The target is an AMP-dependent synthetase and ligase from Simiduia, or possibly one domain of it.

Target sequence: MADKPLMPRIELQDGPASDVCRLRLRIEDDLFWFDGHFPDTPILPGVVQMNWARQLGFALWPECEWIRRASNLEVVKFQQVVRPGDSVELVLTLERDRQRLGFAYSAGEKHYSSGRLVVVA

The starting binder is an 89-residue miniprotein: LNLDRSGLLLVIRPRRGDEPDLYYVFYAGDAEPVPRRRRGLTEAEARAEFARIVRRFPGATEVWLVVVDEDSDLAQVELQFEAAVRALR

Backbone model:
Amino acid sequence: MADKPLMPRIELQDGPASDVCRLRLRIEDDLFWFDGHFPDTPILPGVVQMNWARQLGFALWPECEWIRRASNLEVVKFQQVVRPGDSVELVLTLERDRQRLGFAYSAGEKHYSSGRLVVVA
Amino acid sequence: LNLDRSGLLLVIRPRRGDEPDLYYVFYAGDAEPVPRRRRGLTEAEARAEFARIVRRFPGATEVWLVVVDEDSDLAQVELQFEAAVRALR
């Protein structure tokens, strides 16, 4: 029985029918990932953001099995930290024929992170 | 969502001017995280070094390679991935 969630509260805003999906994530202070990161400066780890994009991408497009194993990331930008209390939009962009999954975390003009998950030999 | 104890992570910022290239390597399991900063490496050289490290840890179940934007602030990159180091068990 876990007292702290591993995933944020998620609200589907648009998609996934068009290979673009928009999600609203509510980053509440009870997330497990804030434990120990850091007592005076809670931030959402970048690898958690990358893992969330992969897991949500596979949940939205389960026919794309390659998403589950995508662990190569390209054109990754980290511009601002995500903190407890943030309400964040996640946009996932699927490129089926190239086996790429783009992700971008933002709030209005505020950009947190972005990148592209790739399955590469 | 499992950032388990078998993970290896390399983060690369492509060289820009006189700033050093940045990369980190995390060792899975019971190894302490070892952040590494190397200067003068090309992306190809960093990838080759990471491939050698991955072969030394065949039990790693999560192997991540992240190429950050060349404009990325080093302090910001370190902050984002230092938290990941502390999350390993």

The target site spans helical residues Phe32, Trp33 and much of Gly46 to Gln55, strand residues between Ser71 and Phe78, and neighbouring loops. Every structure and outcome here is computed, not measured. Each round edits the parent, the best design so far.

Q: Does p.Leu3Val gain or lose predicted affinity for the target?

A: Neither, so the parent stays. This edit shortens a hydrophobic side chain in the binder's opening loop. Neither version is placed reliably on the target, so there are no contacts to interpret.

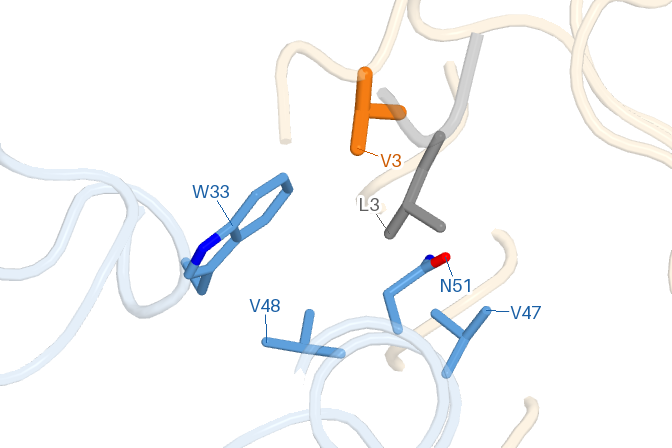
Close-up of p.Leu3Val with target Trp33, Val47, Val48 and Asn51, showing the old side chain gray, the new orange and the target blue. In every panel, a dashed line is a polar contact in that particular model; the text counts only contacts that most of the models share.

Q: Is p.Val63Thr bad news for predicted binding?

A: No, it's good news, and this becomes the parent. A hydroxyl replaces a methyl in the binder's third strand, and a credible pose emerges. Thr63 only grazes target Ser71, too little to explain the gain.

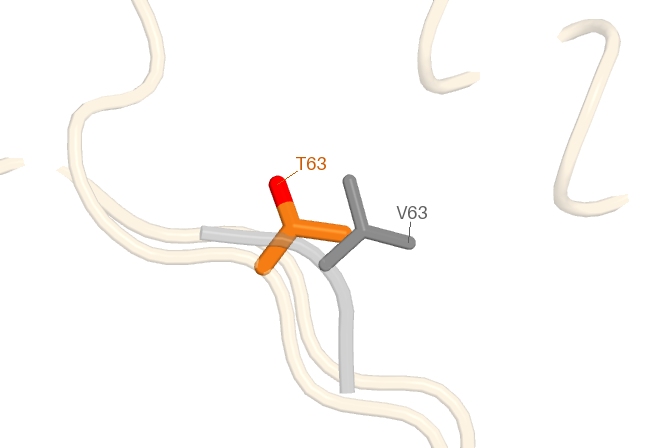
Close-up of p.Val63Thr, with no target residue near enough to be drawn.

Q: Does p.Gln76Leu/p.Gln80Asn make the modelled binder stickier?

A: No, less sticky, and we drop it. In the parent's second helix, both glutamines lean on target Phe78, and Gln80 hydrogen-bonds to the backbone of target Gly46. The variant has no dependable pose, and we cannot separate the edits' effects.

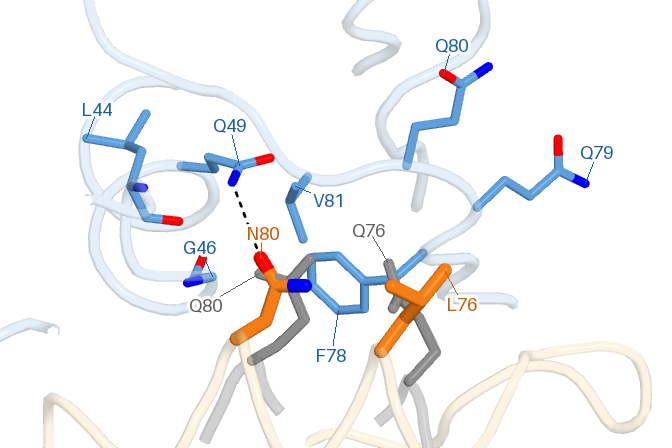
Close-up of p.Gln76Leu/p.Gln80Asn with target Gly46, Gln49, Phe78 and Gln79.

Q: Should p.Arg5Trp/p.Trp64Gln be avoided?

A: Yes, predicted binding drops sharply and the pose becomes uncertain. Binder loop residue Arg5 has no lasting contact, but Trp64, in the third strand, lies against target Met50, Asn51, Arg54, Ser71 and Leu73. Losing that broad ring is the likelier cause.

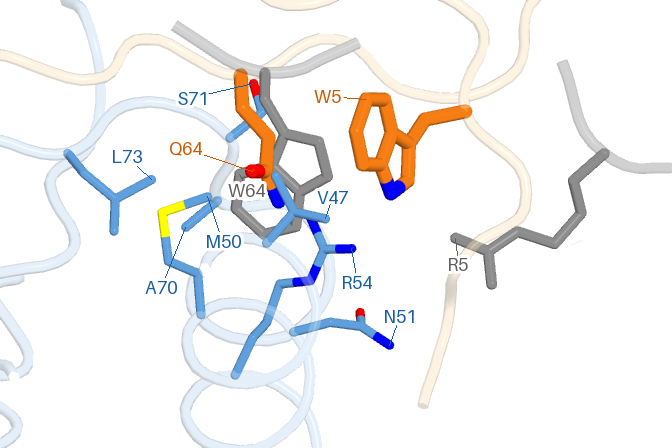
Close-up of p.Arg5Trp/p.Trp64Gln laid onto the parent's pose, with target Met50, Asn51, Arg54 and Leu73.

Q: Does p.Leu1Phe cost us any predicted binding?

A: No, binding holds in the model, and the parent stays. The binder's terminal leucine rests on target Leu6 and Trp33, whereas phenylalanine only brushes Trp33. A new hydrogen bond from binder Ala83's backbone to target His37 may compensate.

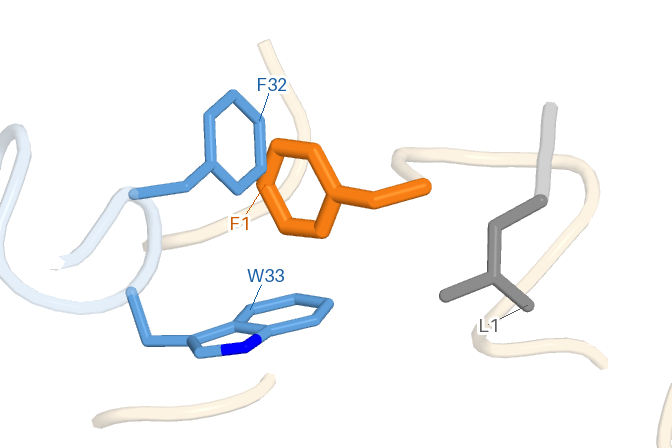
Close-up of p.Leu1Phe with target Phe32 and Trp33, the old binder laid onto the new pose.

Q: Does p.Leu1Met/p.Val67Asp weaken or strengthen the predicted association?

A: It weakens it greatly, so we discard it. In the parent, Leu1 meets target Leu6 and Trp33, while Val67 pairs its backbone with target Leu73, Val75 and Val76. The variant cannot be placed reliably. Aspartate generally favours strands less than valine, which may matter in this parent.

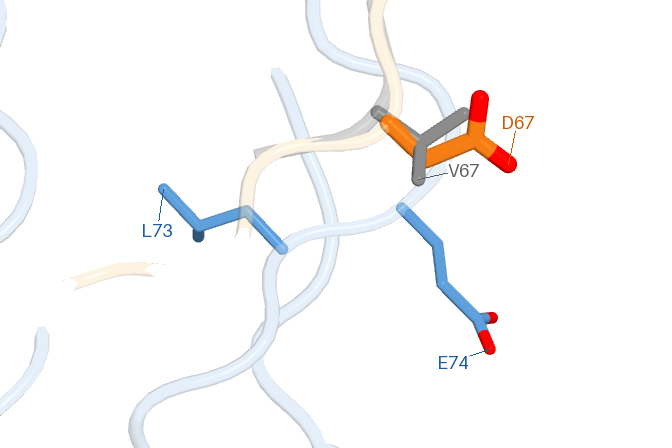
Close-up of p.Val67Asp with target Leu73 and Glu74.

Q: Does p.Asp4Arg/p.Leu65Ala gain or lose predicted affinity?

A: It gains, and both edits carry forward. Binder loop position 4 reverses charge, with no stable contact either way. Strand position 65 keeps its backbone bonds to target Ser71 and Leu73. Binder Arg47 gains a hydrogen bond to target Asn72, perhaps given room by alanine, while binder Leu3 leaves target Phe32. Neither edit earns sole credit.

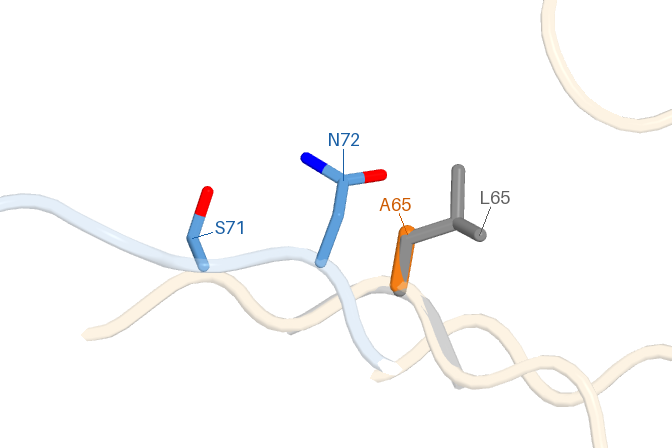
Close-up of p.Leu65Ala with target Ser71 and Asn72.

Q: Is p.Ala65Asn/p.Gln76Leu bad news for predicted binding?

A: No, it's good news, and we have a new parent. Binder Asn65 keeps the strand pairing and hydrogen-bonds to target Asn72, replacing binder Arg47 there. Binder Leu76 covers target Gln79 as well as Phe78. An amide facing an amide and leucine beside a ring both make chemical sense. Other contacts shift too: binder Arg4 reaches target Phe32, and the backbones of binder Leu1 and Thr63 bond to target Asn51 and Ser71, respectively.

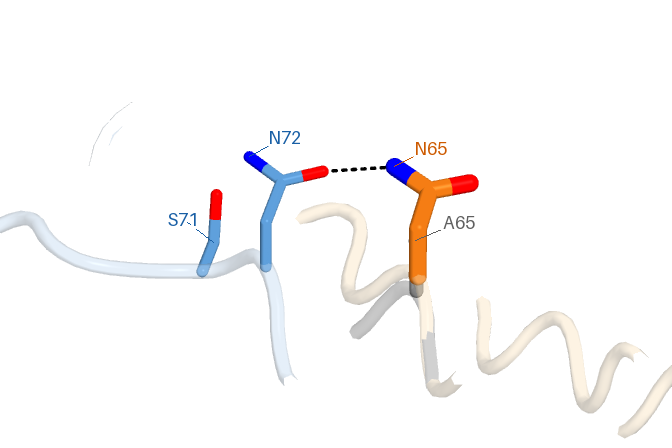
Close-up of p.Ala65Asn with target Ser71 and Asn72.

Q: Does p.Leu1Met/p.Val67Asp make this parent stickier in the model?

A: Yes, stickier, and both edits are kept. Binder Met1 retains the backbone bond to target Asn51. Binder Asp67 retains the strand pairing but loses valine's contact with target Glu74. These contacts don't explain the gain. The same pair did badly earlier, so its effect depends on the parent.

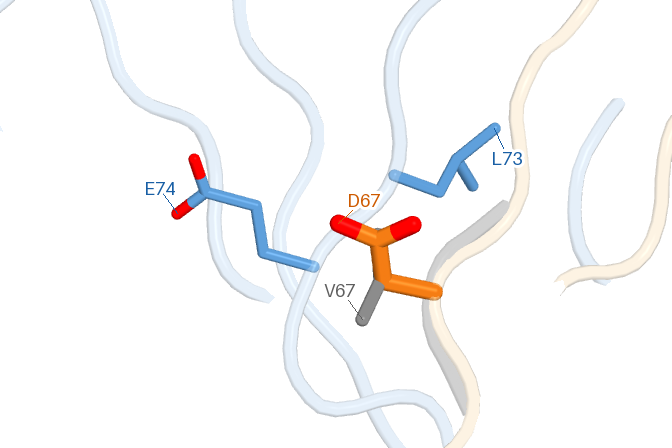
Close-up of p.Val67Asp with target Leu73 and Glu74.

Q: Should p.Asn65Ala/p.Gln80Asn be avoided?

A: Yes, predicted binding drops. Binder Ala65 cannot hydrogen-bond to target Asn72 through its side chain, and the shorter binder Asn80 loses glutamine's bond to target Gln49. The backbone bonds at both positions survive, suggesting that the polar side chains add something.

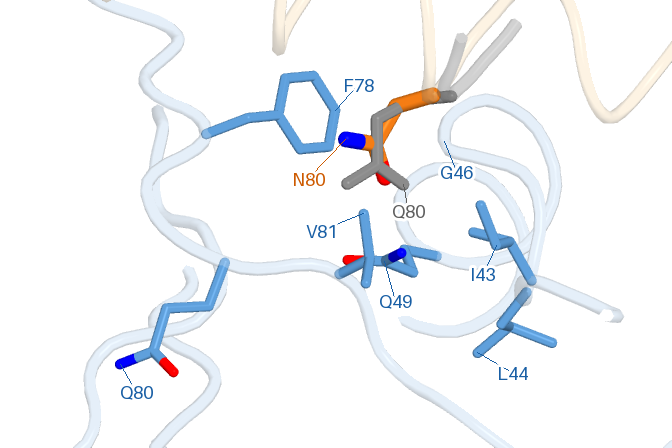
Close-up of p.Gln80Asn with target Gly46, Gln49 and Phe78.

Q: Does p.Ala60Ile/p.Gln80Asn cost us any predicted binding?

A: Yes, a great deal, and we reject it. Binder Asn80 again misses target Gln49, although binder Asp69 gains a salt bridge to target Lys77. Binder position 60 has no lasting contact either way. Bulky isoleucine might strain its loop, but the contacts don't account for so large a loss.

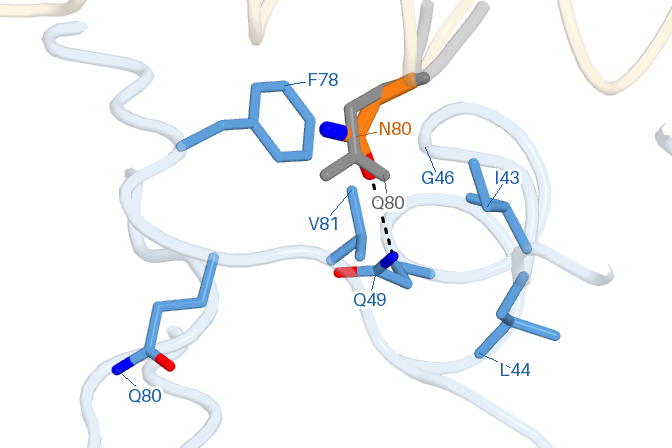
Close-up of p.Gln80Asn with target Leu44, Gly46, Gln49 and Phe78.

Q: Does p.Arg4Lys weaken or strengthen the predicted association?

A: Neither, and Arg4 stays. Both side chains in this binder loop lie against target Leu6 and Phe32, probably because each offers a long hydrocarbon stem.

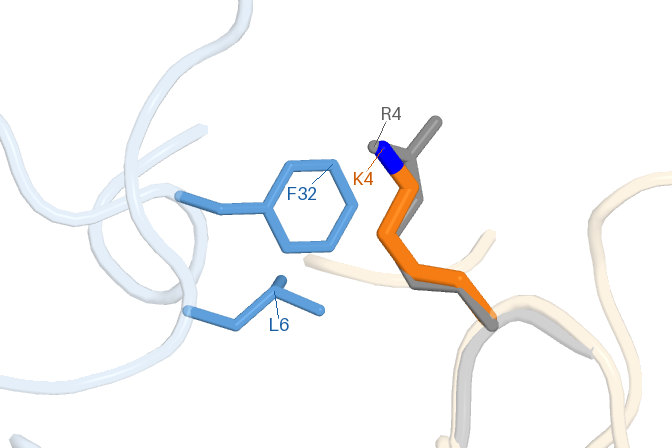
Close-up of p.Arg4Lys with target Leu6 and Phe32.

Q: Does p.Trp64Val/p.Phe81Tyr gain or lose predicted affinity?

A: It loses heavily and is discarded. Binder Val64 gives up tryptophan's contacts with target Val47, Met50, Asn51 and Arg54, and merely skims Ser71 and Leu73. Tyr81, in the binder's second helix, keeps phenylalanine's contacts with target Gly46, Val47, Met50 and Phe78. The missing tryptophan is again the main suspect, though tyrosine's hydroxyl could contribute.

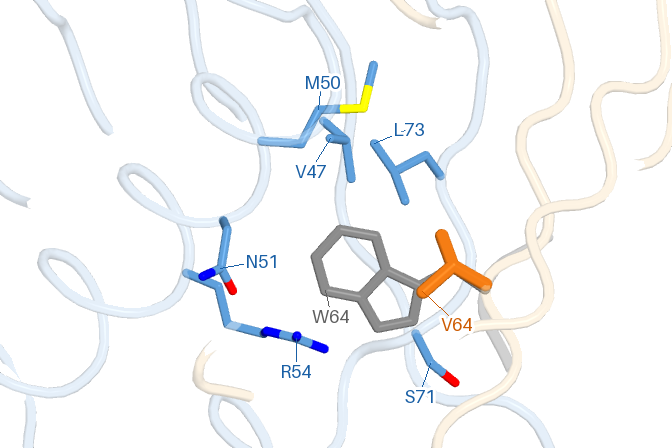
Close-up of p.Trp64Val with target Val47, Met50, Asn51, Arg54, Ser71 and Leu73.

Q: Is p.Glu78Arg/p.Gln80Asn bad news for predicted binding?

A: Neither good nor bad, so the parent stays. Binder helix position 78 reverses charge without engaging the target. Here binder Asn80 does reach target Gln49 and also nestles against Gly46, which may be why it is tolerated.

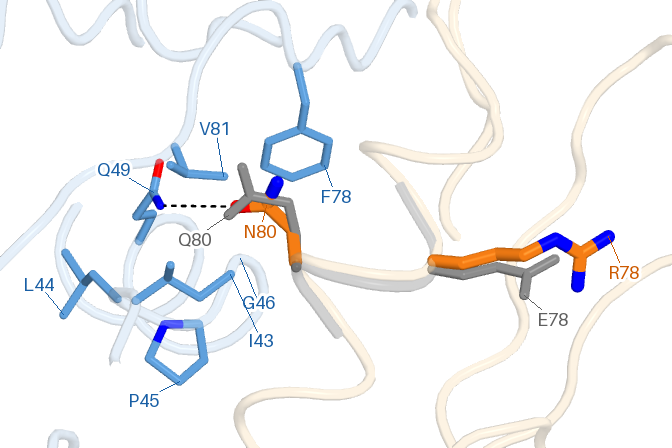
Close-up of p.Glu78Arg/p.Gln80Asn with target Gly46, Gln49 and Phe78.

Q: Does p.Leu79Ala/p.Gln80Asn make the modelled binder stickier?

A: No, about equally sticky, and we keep the parent. Alanine loses binder Leu79's hydrophobic contact with target Ile43, while binder Asn80 again bonds to target Gln49. The leucine contact seems dispensable in this combination.

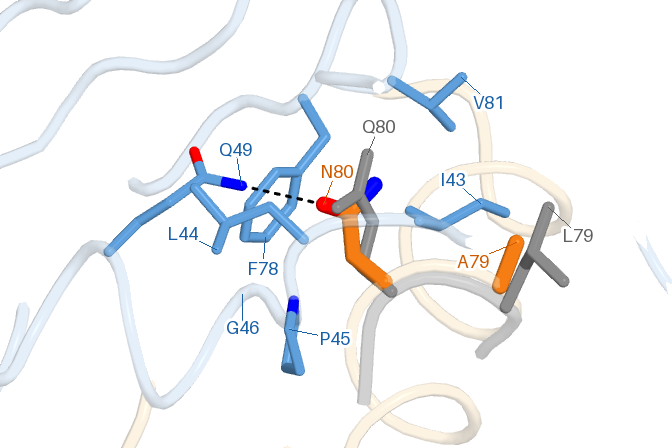
Close-up of p.Leu79Ala/p.Gln80Asn with target Ile43, Gly46, Gln49 and Phe78.

Q: Should p.Ala83Met/p.Arg86Leu be avoided?

A: Yes, predicted binding drops. In the binder's second helix, Met83 keeps target Ile43 and gains His37 but leaves Pro45. Binder Leu86 keeps target His37 but loses Phe38, and binder Leu88 slips off target Phe32. Methionine may crowd the helix, or leucine may lack arginine's reach.

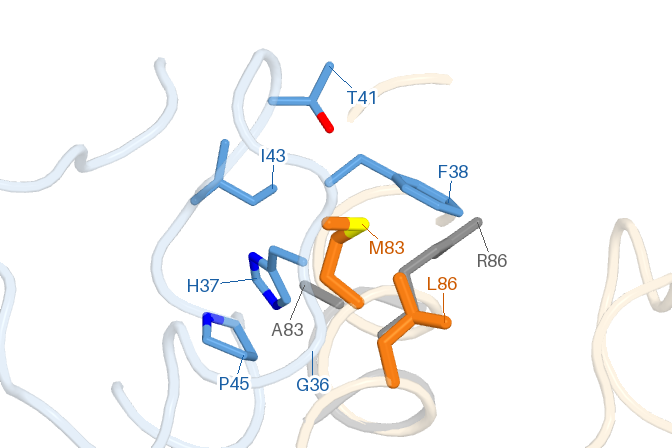
Close-up of p.Ala83Met/p.Arg86Leu with target His37, Phe38, Ile43 and Pro45.

The best design comes from round 9 and carries p.Leu1Met/p.Asp4Arg/p.Val63Thr/p.Leu65Asn/p.Val67Asp/p.Gln76Leu. It is predicted to bind far better than the start, with a confidently modelled interface.

Final sequence: MNLRRSGLLLVIRPRRGDEPDLYYVFYAGDAEPVPRRRRGLTEAEARAEFARIVRRFPGATETWNVDVDEDSDLALVELQFEAAVRALR

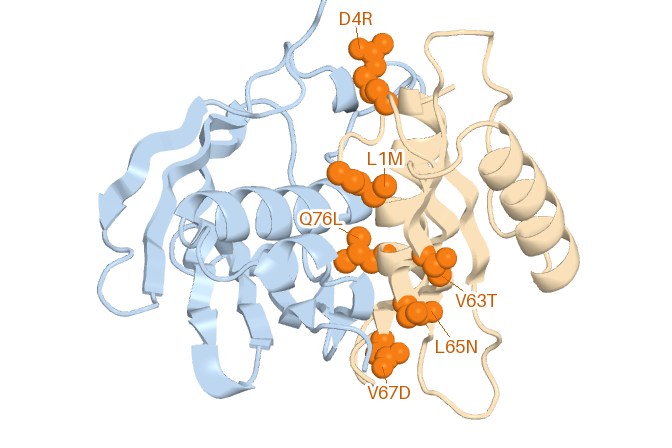
The final complex, with the target pale blue, the binder pale orange and side chains differing from the start as orange spheres.

The predictions favour a binder strand that pairs with the target's Ser71 to Val76 through the backbones of positions 65, 67 and 69. On that strand they favour tryptophan at 64 against target Met50 and Leu73, asparagine at 65 for target Asn72, and threonine over valine at 63.

On the binder's helix, the favoured design sets Leu76 and Phe81 against target Phe78, an amide at 80 that reaches target Gln49, small Ala83 by target Pro45, and long Arg86 beside target His37 and Phe38. Binder position 4 accepts arginine or lysine against target Phe32.

Above all, the predictions argue against shrinking binder Trp64. They also disfavour combinations that remove the side-chain bonds at 65 and 80, enlarge Ala60, or replace Ala83 and Arg86 together. Those edits all came in pairs, so blame on any single one remains an inference.